# Reshaping a nanobody against a winged helix-turn-helix protein

A tryptophan sits on one of the target's helices, with a tyrosine and a phenylalanine each a turn away. The target is a winged helix-turn-helix domain-containing protein from Nitrososphaerota incertae sedis, and the binder is a nanobody. Every structure here is modelled, and every verdict on binding is a prediction drawn from it, not a measurement.

Target: MVDKETERRIIQIIKEYNTTSNGITKTEVARIFAERWSTSYTTIWDYIFDLIEIGKIELRKTKKKQSRLFLPE

Starting nanobody: QVQLQESGGGLVQPGGSLRLSCAASGSSFIENLMGWYRQTPGNQRELVATILSDGYIEYADSLKGRFTISRENAENTVYLQMNSLKPEDTAIYYCKYYAEDYDGKVATYWGQGTQVTVSS

Co-folded model of the target and the binder:
Amino acid sequence: MVDKETERRIIQIIKEYNTTSNGITKTEVARIFAERWSTSYTTIWDYIFDLIEIGKIELRKTKKKQSRLFLPE
Amino acid sequence: QVQLQESGGGLVQPGGSLRLSCAASGSSFIENLMGWYRQTPGNQRELVATILSDGYIEYADSLKGRFTISRENAENTVYLQMNSLKPEDTAIYYCKYYAEDYDGKVATYWGQGTQVTVSS
Repeated sequence: MVDKETERRIIQIIKEYNTTSNGITKTEVARIFAERWSTSYTTIWDYIFDLIEIGKIELRKTKKKQSRLFLPE
Repeated sequence: QVQLQESGGGLVQPGGSLRLSCAASGSSFIENLMGWYRQTPGNQRELVATILSDGYIEYADSLKGRFTISRENAENTVYLQMNSLKPEDTAIYYCKYYAEDYDGKVATYWGQGTQVTVSS
């Protein structure tokens, strides 16, 4: 992953929703990002997967078959 | 573990149509993204279309109007309807599936690819 501004923006969105302790889904992050910066939804999904794989953001199960994104503690 | 089964490719004349399908098994999470990419020799795979489980769709700009992506959630299957095919659509078409497991890990899976050939 080489686009640090995109990474920073994704983390900012997640942080906003982590402050409320509800977390945010992958769909919601991608939708918000795409609206704010007119970016390809698929590209943002790829970034989200990359960030999860390298451990900069985490999926945590919140309901059966549903996960939400959090920043690592 | 996710398994992908692709079908529907083949040889077709210019102006013809093909319908590709890809069924994913081994995943039950309700939020997932599926899609199609294509690749010609010497080039990187390029996006054709993606569709989210809630029906949100993205197409590559150059392909709008001729290709339609759809999915059947009950069978976790994605389709690509390709109409008005042109020789430049000749490529290997790959299904891609974005998966997560119960431990919060993620992976993407690629199909083995299906050849689409549009005769000149």

Numbering runs sequentially along each chain, not by an antibody scheme. Each mutant is compared with the parent sequence, the best design so far.

## L33V/Y98R

The binder's Leu33, in CDR1, rests on the target's Trp45. Tyr98, in CDR3, lies against target Trp45, Asp46 and Phe49, hydrogen-bonding to Asp46. Consider L33V/Y98R. Does it raise, lower or preserve binding?

Prediction: Lowers it sharply. Arg98 forms salt bridges with target Asp46, Asp50 and Glu53, but leaves Trp45, and the pose shifts. Charge pairing may not repay the lost packing, though Val33 could also be responsible.

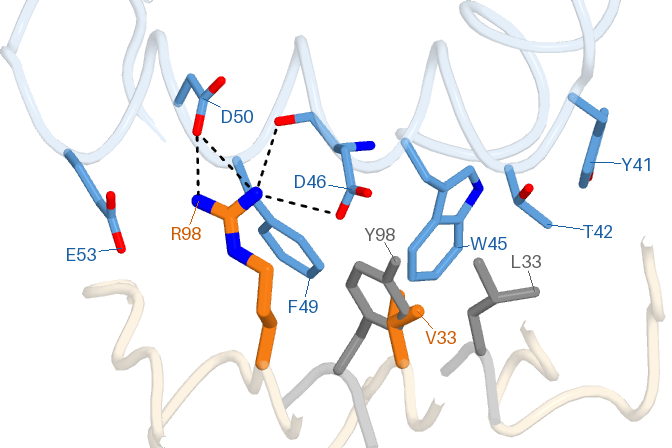
L33V/Y98R near Trp45, Asp46 and Phe49, with old side chains gray, new ones orange and target residues blue. Only one of the repeated predictions is pictured each time, with dashes for its possible hydrogen bonds; the text goes by what most predictions agree on, which may be fewer bonds.

## F29Y/V106G

Phe29, in CDR1, touches the target's Lys65, while Val106, in CDR3, covers its Phe49, Ile52 and Glu53. Tell me whether F29Y/V106G affects binding.

Prediction: It seems to; binding weakens. Tyr29 moves to target Lys61, and Gly106 only grazes Phe49. Uncovering that patch is a plausible cost, although the replacements are not separated.

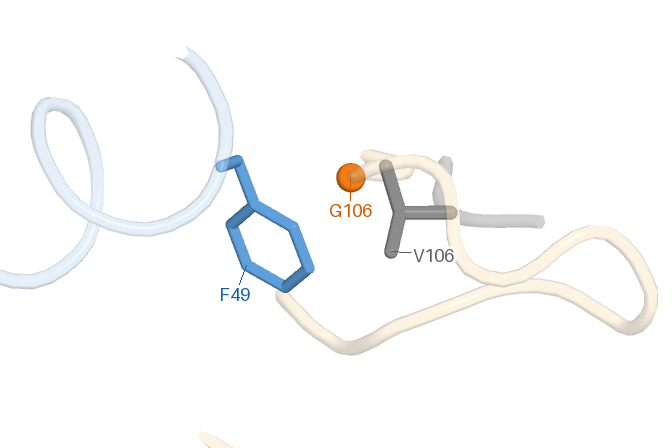
V106G beside target Phe49, with the old binder overlaid on the new pose.

## E31P/Y56F

Glu31, in CDR1, pairs with the target's Lys26, hydrogen-bonds to Thr27 and touches Trp45. Tyr56, in CDR2, leans on target Tyr41. Is E31P/Y56F predicted to strengthen or weaken binding?

Prediction: Weaken it greatly. Phe56 still meets Tyr41, but Pro31 holds no lasting contact. Losing the glutamate's polar network is the likelier cause.

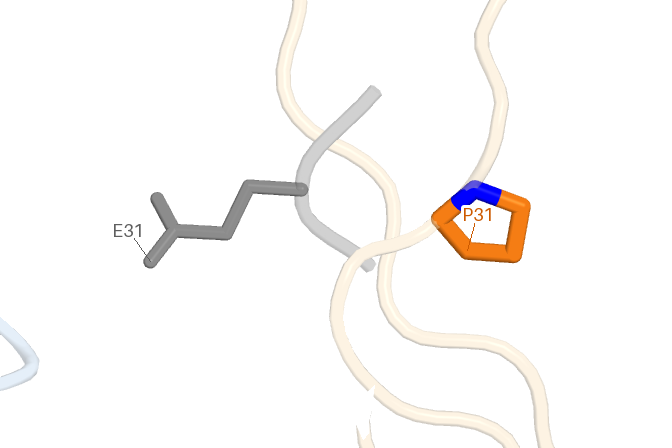
E31P, with the old binder overlaid on the new pose and no target residue close enough to draw.

## Y98H

Consider Y98H alone, replacing the tyrosine that spans the target's Trp45, Asp46 and Phe49. Does binding rise, fall or hold?

Prediction: It falls. His98 keeps those neighbours and adds a hydrogen bond to Trp45, while binder Thr108 leaves Phe49. A more polar ring probably suits this aromatic surface less well.

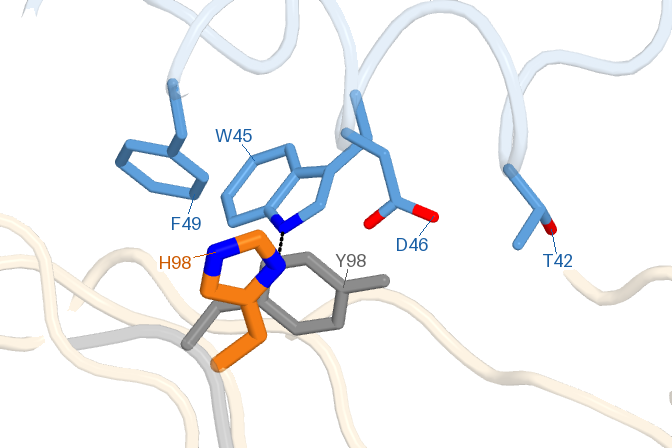
Y98H among target Thr42, Trp45, Asp46 and Phe49.

## T50I/Y98G

Thr50, in CDR2, hydrogen-bonds to the target's Thr42, and Tyr98 covers its Trp45 and Phe49. Does T50I/Y98G affect binding?

Prediction: It seems to; binding weakens severely. No reliable pose emerges, so new contacts cannot be read. Removing both a hydroxyl and a central ring may leave too little to position the binder.

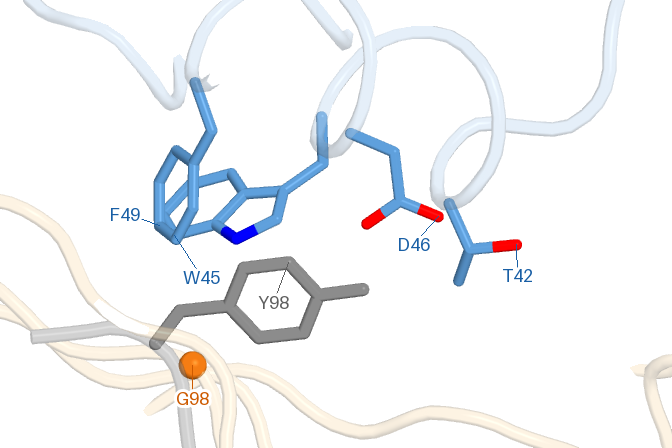
Y98G with target Thr42, Trp45, Asp46 and Phe49.

## I30S/G104L

Ile30, in CDR1, touches the target's Lys65. Gly104, in CDR3, just brushes its Ile52 and Leu59. Should we expect I30S/G104L to strengthen or weaken binding?

Prediction: Strengthen it. Ser30 hydrogen-bonds to the backbone of target Ser67, and Leu104 lies along the strand from Leu59 to Lys61. Binder Phe29 and Tyr102 also engage Lys61. Added strand coverage probably helps, though either replacement could contribute. Both enter the parent sequence.

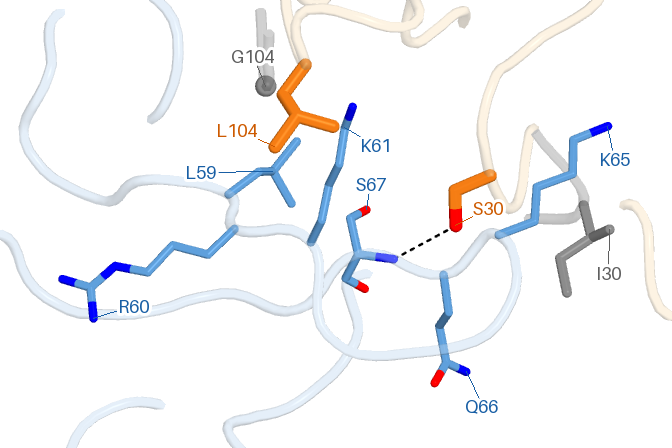
I30S/G104L near target Leu59 to Lys61 and Lys65 to Ser67.

## T50N/Y98F

Thr50 and Tyr98 hydrogen-bond to the target's Thr42 and Asp46, respectively. Consider T50N/Y98F. What happens to binding?

Prediction: It drops. Both new side chains pack against the target, but neither keeps its hydrogen bond, and binder Glu58 loses its bond to Ser40. Disturbance around Ser40 and Thr42 may matter, but the pair prevents assigning blame.

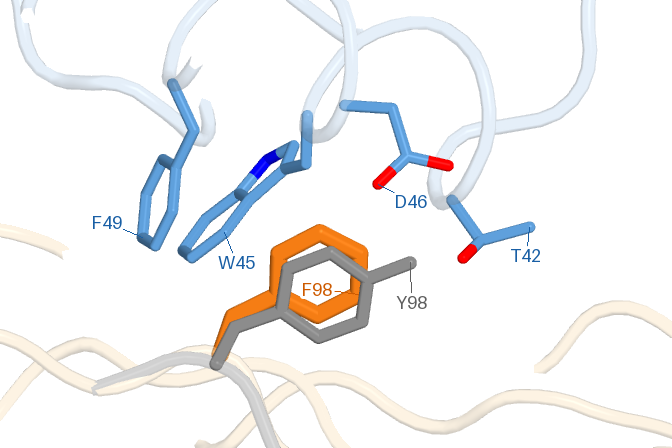
Y98F beside target Thr42, Trp45, Asp46 and Phe49.

## D103S

Asp103, in CDR3, has no consistent partner on the target. Tell me whether D103S affects binding.

Prediction: It doesn't appear to. Ser103 is equally unengaged, so the lost charge presumably matters little. The parent sequence keeps aspartate.

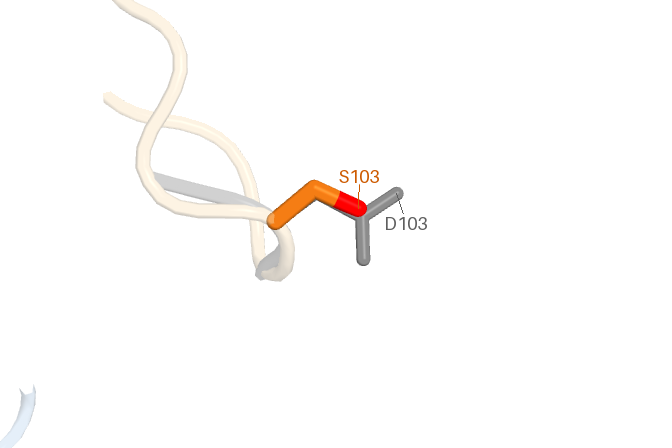
D103S, with no target residue near enough to draw.

## S30N

The binder's Ser30 hydrogen-bonds to the backbone of target Ser67. Is S30N predicted to strengthen or weaken binding?

Prediction: Neither; binding stays about the same. Asn30 also bonds to Ser67, while binder Phe29 leaves Lys65. Either small polar residue seems adequate, and serine stays.

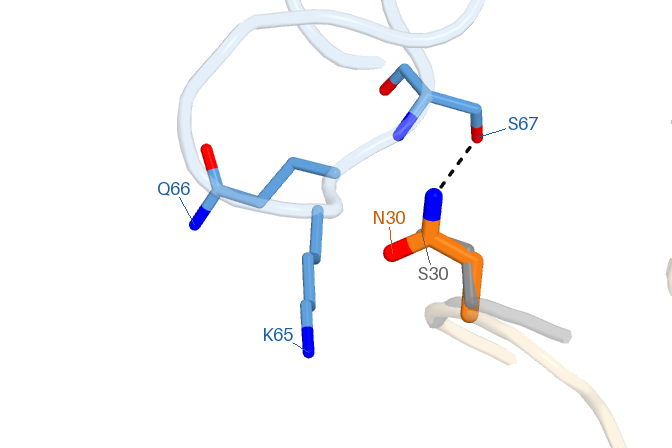
S30N beside target Lys65, Gln66 and Ser67.

## Y98L

Tyr98 still packs on the target's Trp45 and Phe49 and bonds to Asp46. Consider Y98L. Does it raise, lower or preserve binding?

Prediction: Raises it. Leu98 gives up Asp46 but keeps both aromatic neighbours, and binder Glu31 gains a backbone hydrogen bond to Lys26. Nonpolar fit apparently counts for more here than polar bonding. Leu98 joins the parent sequence.

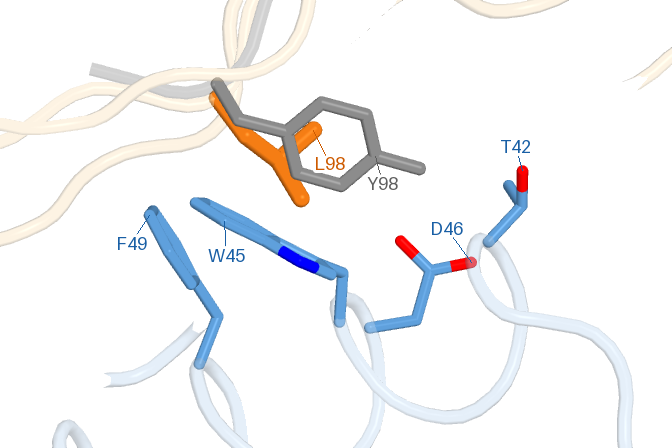
Y98L with target Thr42, Trp45, Asp46 and Phe49.

## E31Y/Y102D

Glu31 holds the target's Lys26 and Thr27, and the backbone of Tyr102, in CDR3, bonds to its Lys61. Does E31Y/Y102D affect binding?

Prediction: It seems to; binding weakens. Tyr31 finds no stable partner, Asp102 scarcely reaches Lys61, and binder Phe29 loses Lys61, Lys65 and Gln66. This again suggests that Glu31 anchors CDR1, without isolating it.

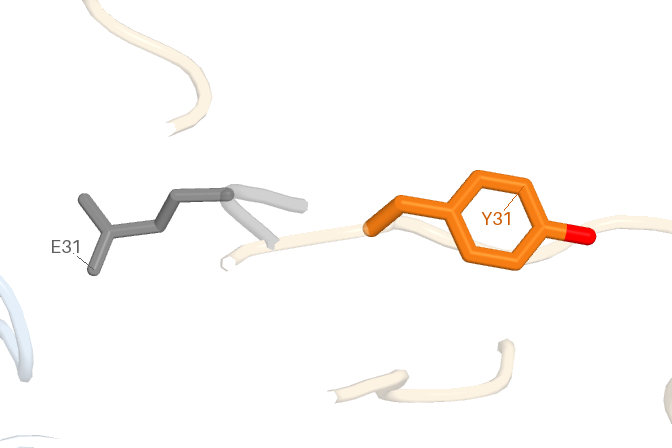
E31Y, with the old binder overlaid on the new pose and no target residue in drawing range.

## L52D

Leu52, in CDR2, packs against the target's Tyr41 and Trp45. Is L52D predicted to strengthen or weaken binding?

Prediction: Strengthen it. Asp52 leaves Trp45 but forms a salt bridge with target Arg31 and a hydrogen bond to Tyr41. With both partners in reach, a carboxylate probably offers more than leucine's packing. Asp52 is carried forward.

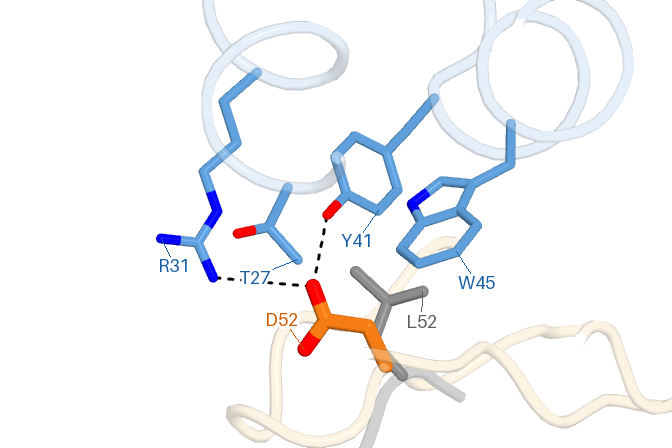
L52D among target Thr27, Arg31, Tyr41 and Trp45.

## Y56F

The binder's Tyr56 now rests on target Arg31 and Tyr41. Consider Y56F by itself. Does binding rise, fall or hold?

Prediction: It holds. Phe56 keeps both neighbours, so the hydroxyl looks dispensable, which points to proline as the trouble in E31P/Y56F. The parent sequence retains tyrosine.

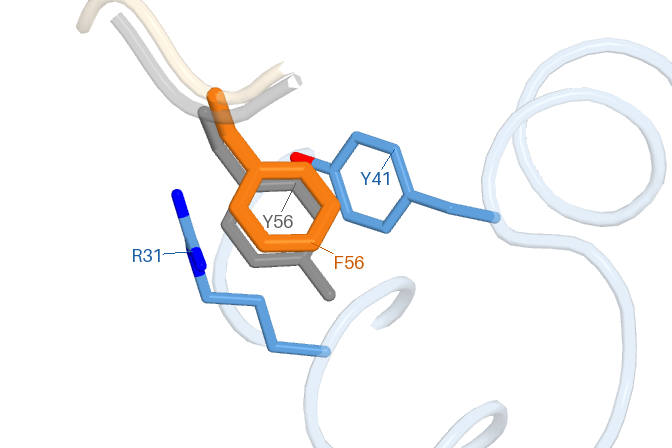
Y56F against target Arg31 and Tyr41.

## V106L

Val106 sits on the target's Phe49, Ile52 and Glu53. Tell me whether V106L affects binding.

Prediction: It seems to; binding weakens. Leu106 keeps Phe49 and Ile52 but loses Glu53. Valine's compact shape may fit this helix face better.

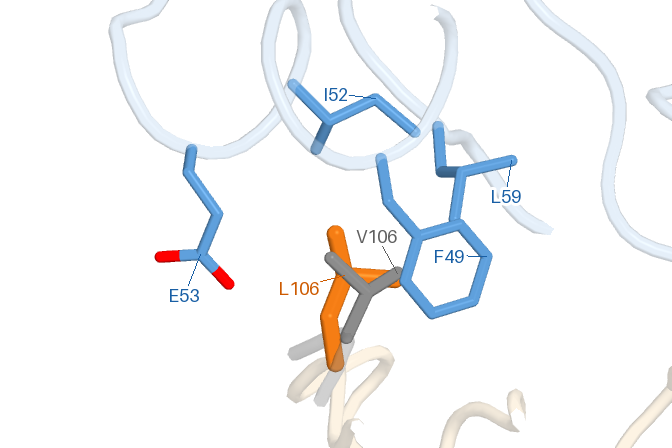
V106L near target Phe49, Ile52, Glu53 and Leu59.

## L33I

Leu33 now touches the target's Thr42 and Trp45. Would L33I strengthen or weaken binding?

Prediction: Weaken it greatly. Ile33 keeps Trp45 and trades Thr42 for Tyr41, which hardly explains so large a loss. Branching near the backbone may fit poorly, a feature shared with valine in L33V/Y98R.

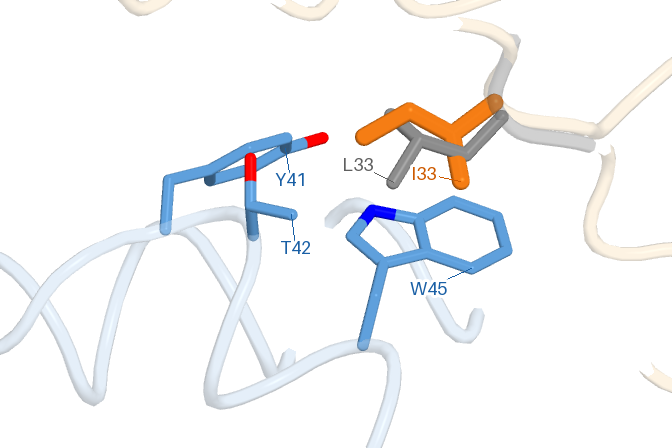
L33I beside target Tyr41, Thr42 and Trp45.

## N32Y/E100K

Asn32, in CDR1, skims the target's Trp45. Glu100, in CDR3, pairs with its Lys26 and hydrogen-bonds to Ser67. Consider N32Y/E100K. Does it raise, lower or preserve binding?

Prediction: Lowers it sharply. Tyr32 still only skims Trp45. Lys100 reaches target Phe49, Ile52 and Leu59 but forfeits the salt bridge, and binder Phe29 loses Lys61, Lys65 and Gln66. Charge reversal beside Lys26 is the likely cause, though it is not tested alone.

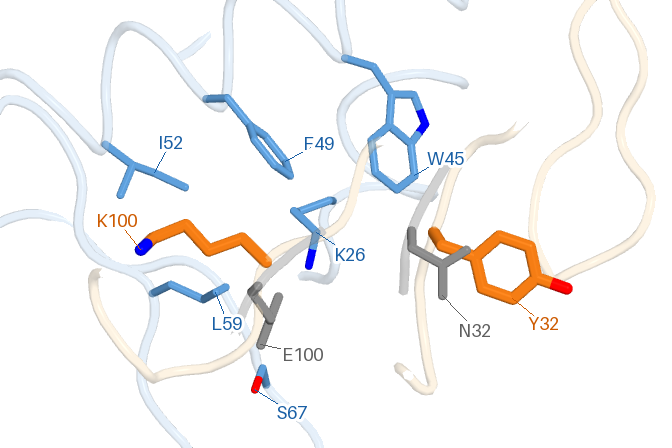
N32Y/E100K near target Lys26, Trp45, Phe49 and Leu59.

## What this target wants

The best design carries I30S/L52D/Y98L/G104L. Its modelled interface is confident, and its predicted binding is far better than the starting nanobody's.

Final nanobody: QVQLQESGGGLVQPGGSLRLSCAASGSSFSENLMGWYRQTPGNQRELVATIDSDGYIEYADSLKGRFTISRENAENTVYLQMNSLKPEDTAIYYCKYLAEDYDLKVATYWGQGTQVTVSS

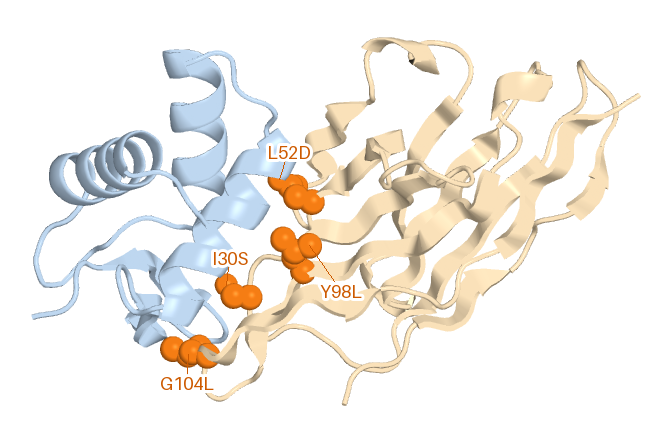
The final complex, with the target pale blue, the binder pale orange and changed side chains as orange spheres.

The predictions favor closely fitted nonpolar side chains over the target's Trp45 and Phe49: leucine at binder positions 33 and 98, and valine at 106. Leu104 extends this cover to the strand at target Leu59 to Lys61, a gain seen together with Ser30, where asparagine serves equally well.

Around that core, they favor acidic residues facing the target's positive charges: Glu31 and Glu100 at Lys26, and Asp52 at Arg31. Binder Thr50 and Glu58 hydrogen-bond to target Thr42, binder Lys96 pairs with Asp46, and either tyrosine or phenylalanine at 56 covers Tyr41.

They argue against isoleucine at 33, histidine at 98 and leucine at 106. Less certainly, because the evidence comes from paired replacements, avoid removing the glutamates at 31 and 100, replacing Thr50, putting arginine at 98, or cutting 98 or 106 back to glycine.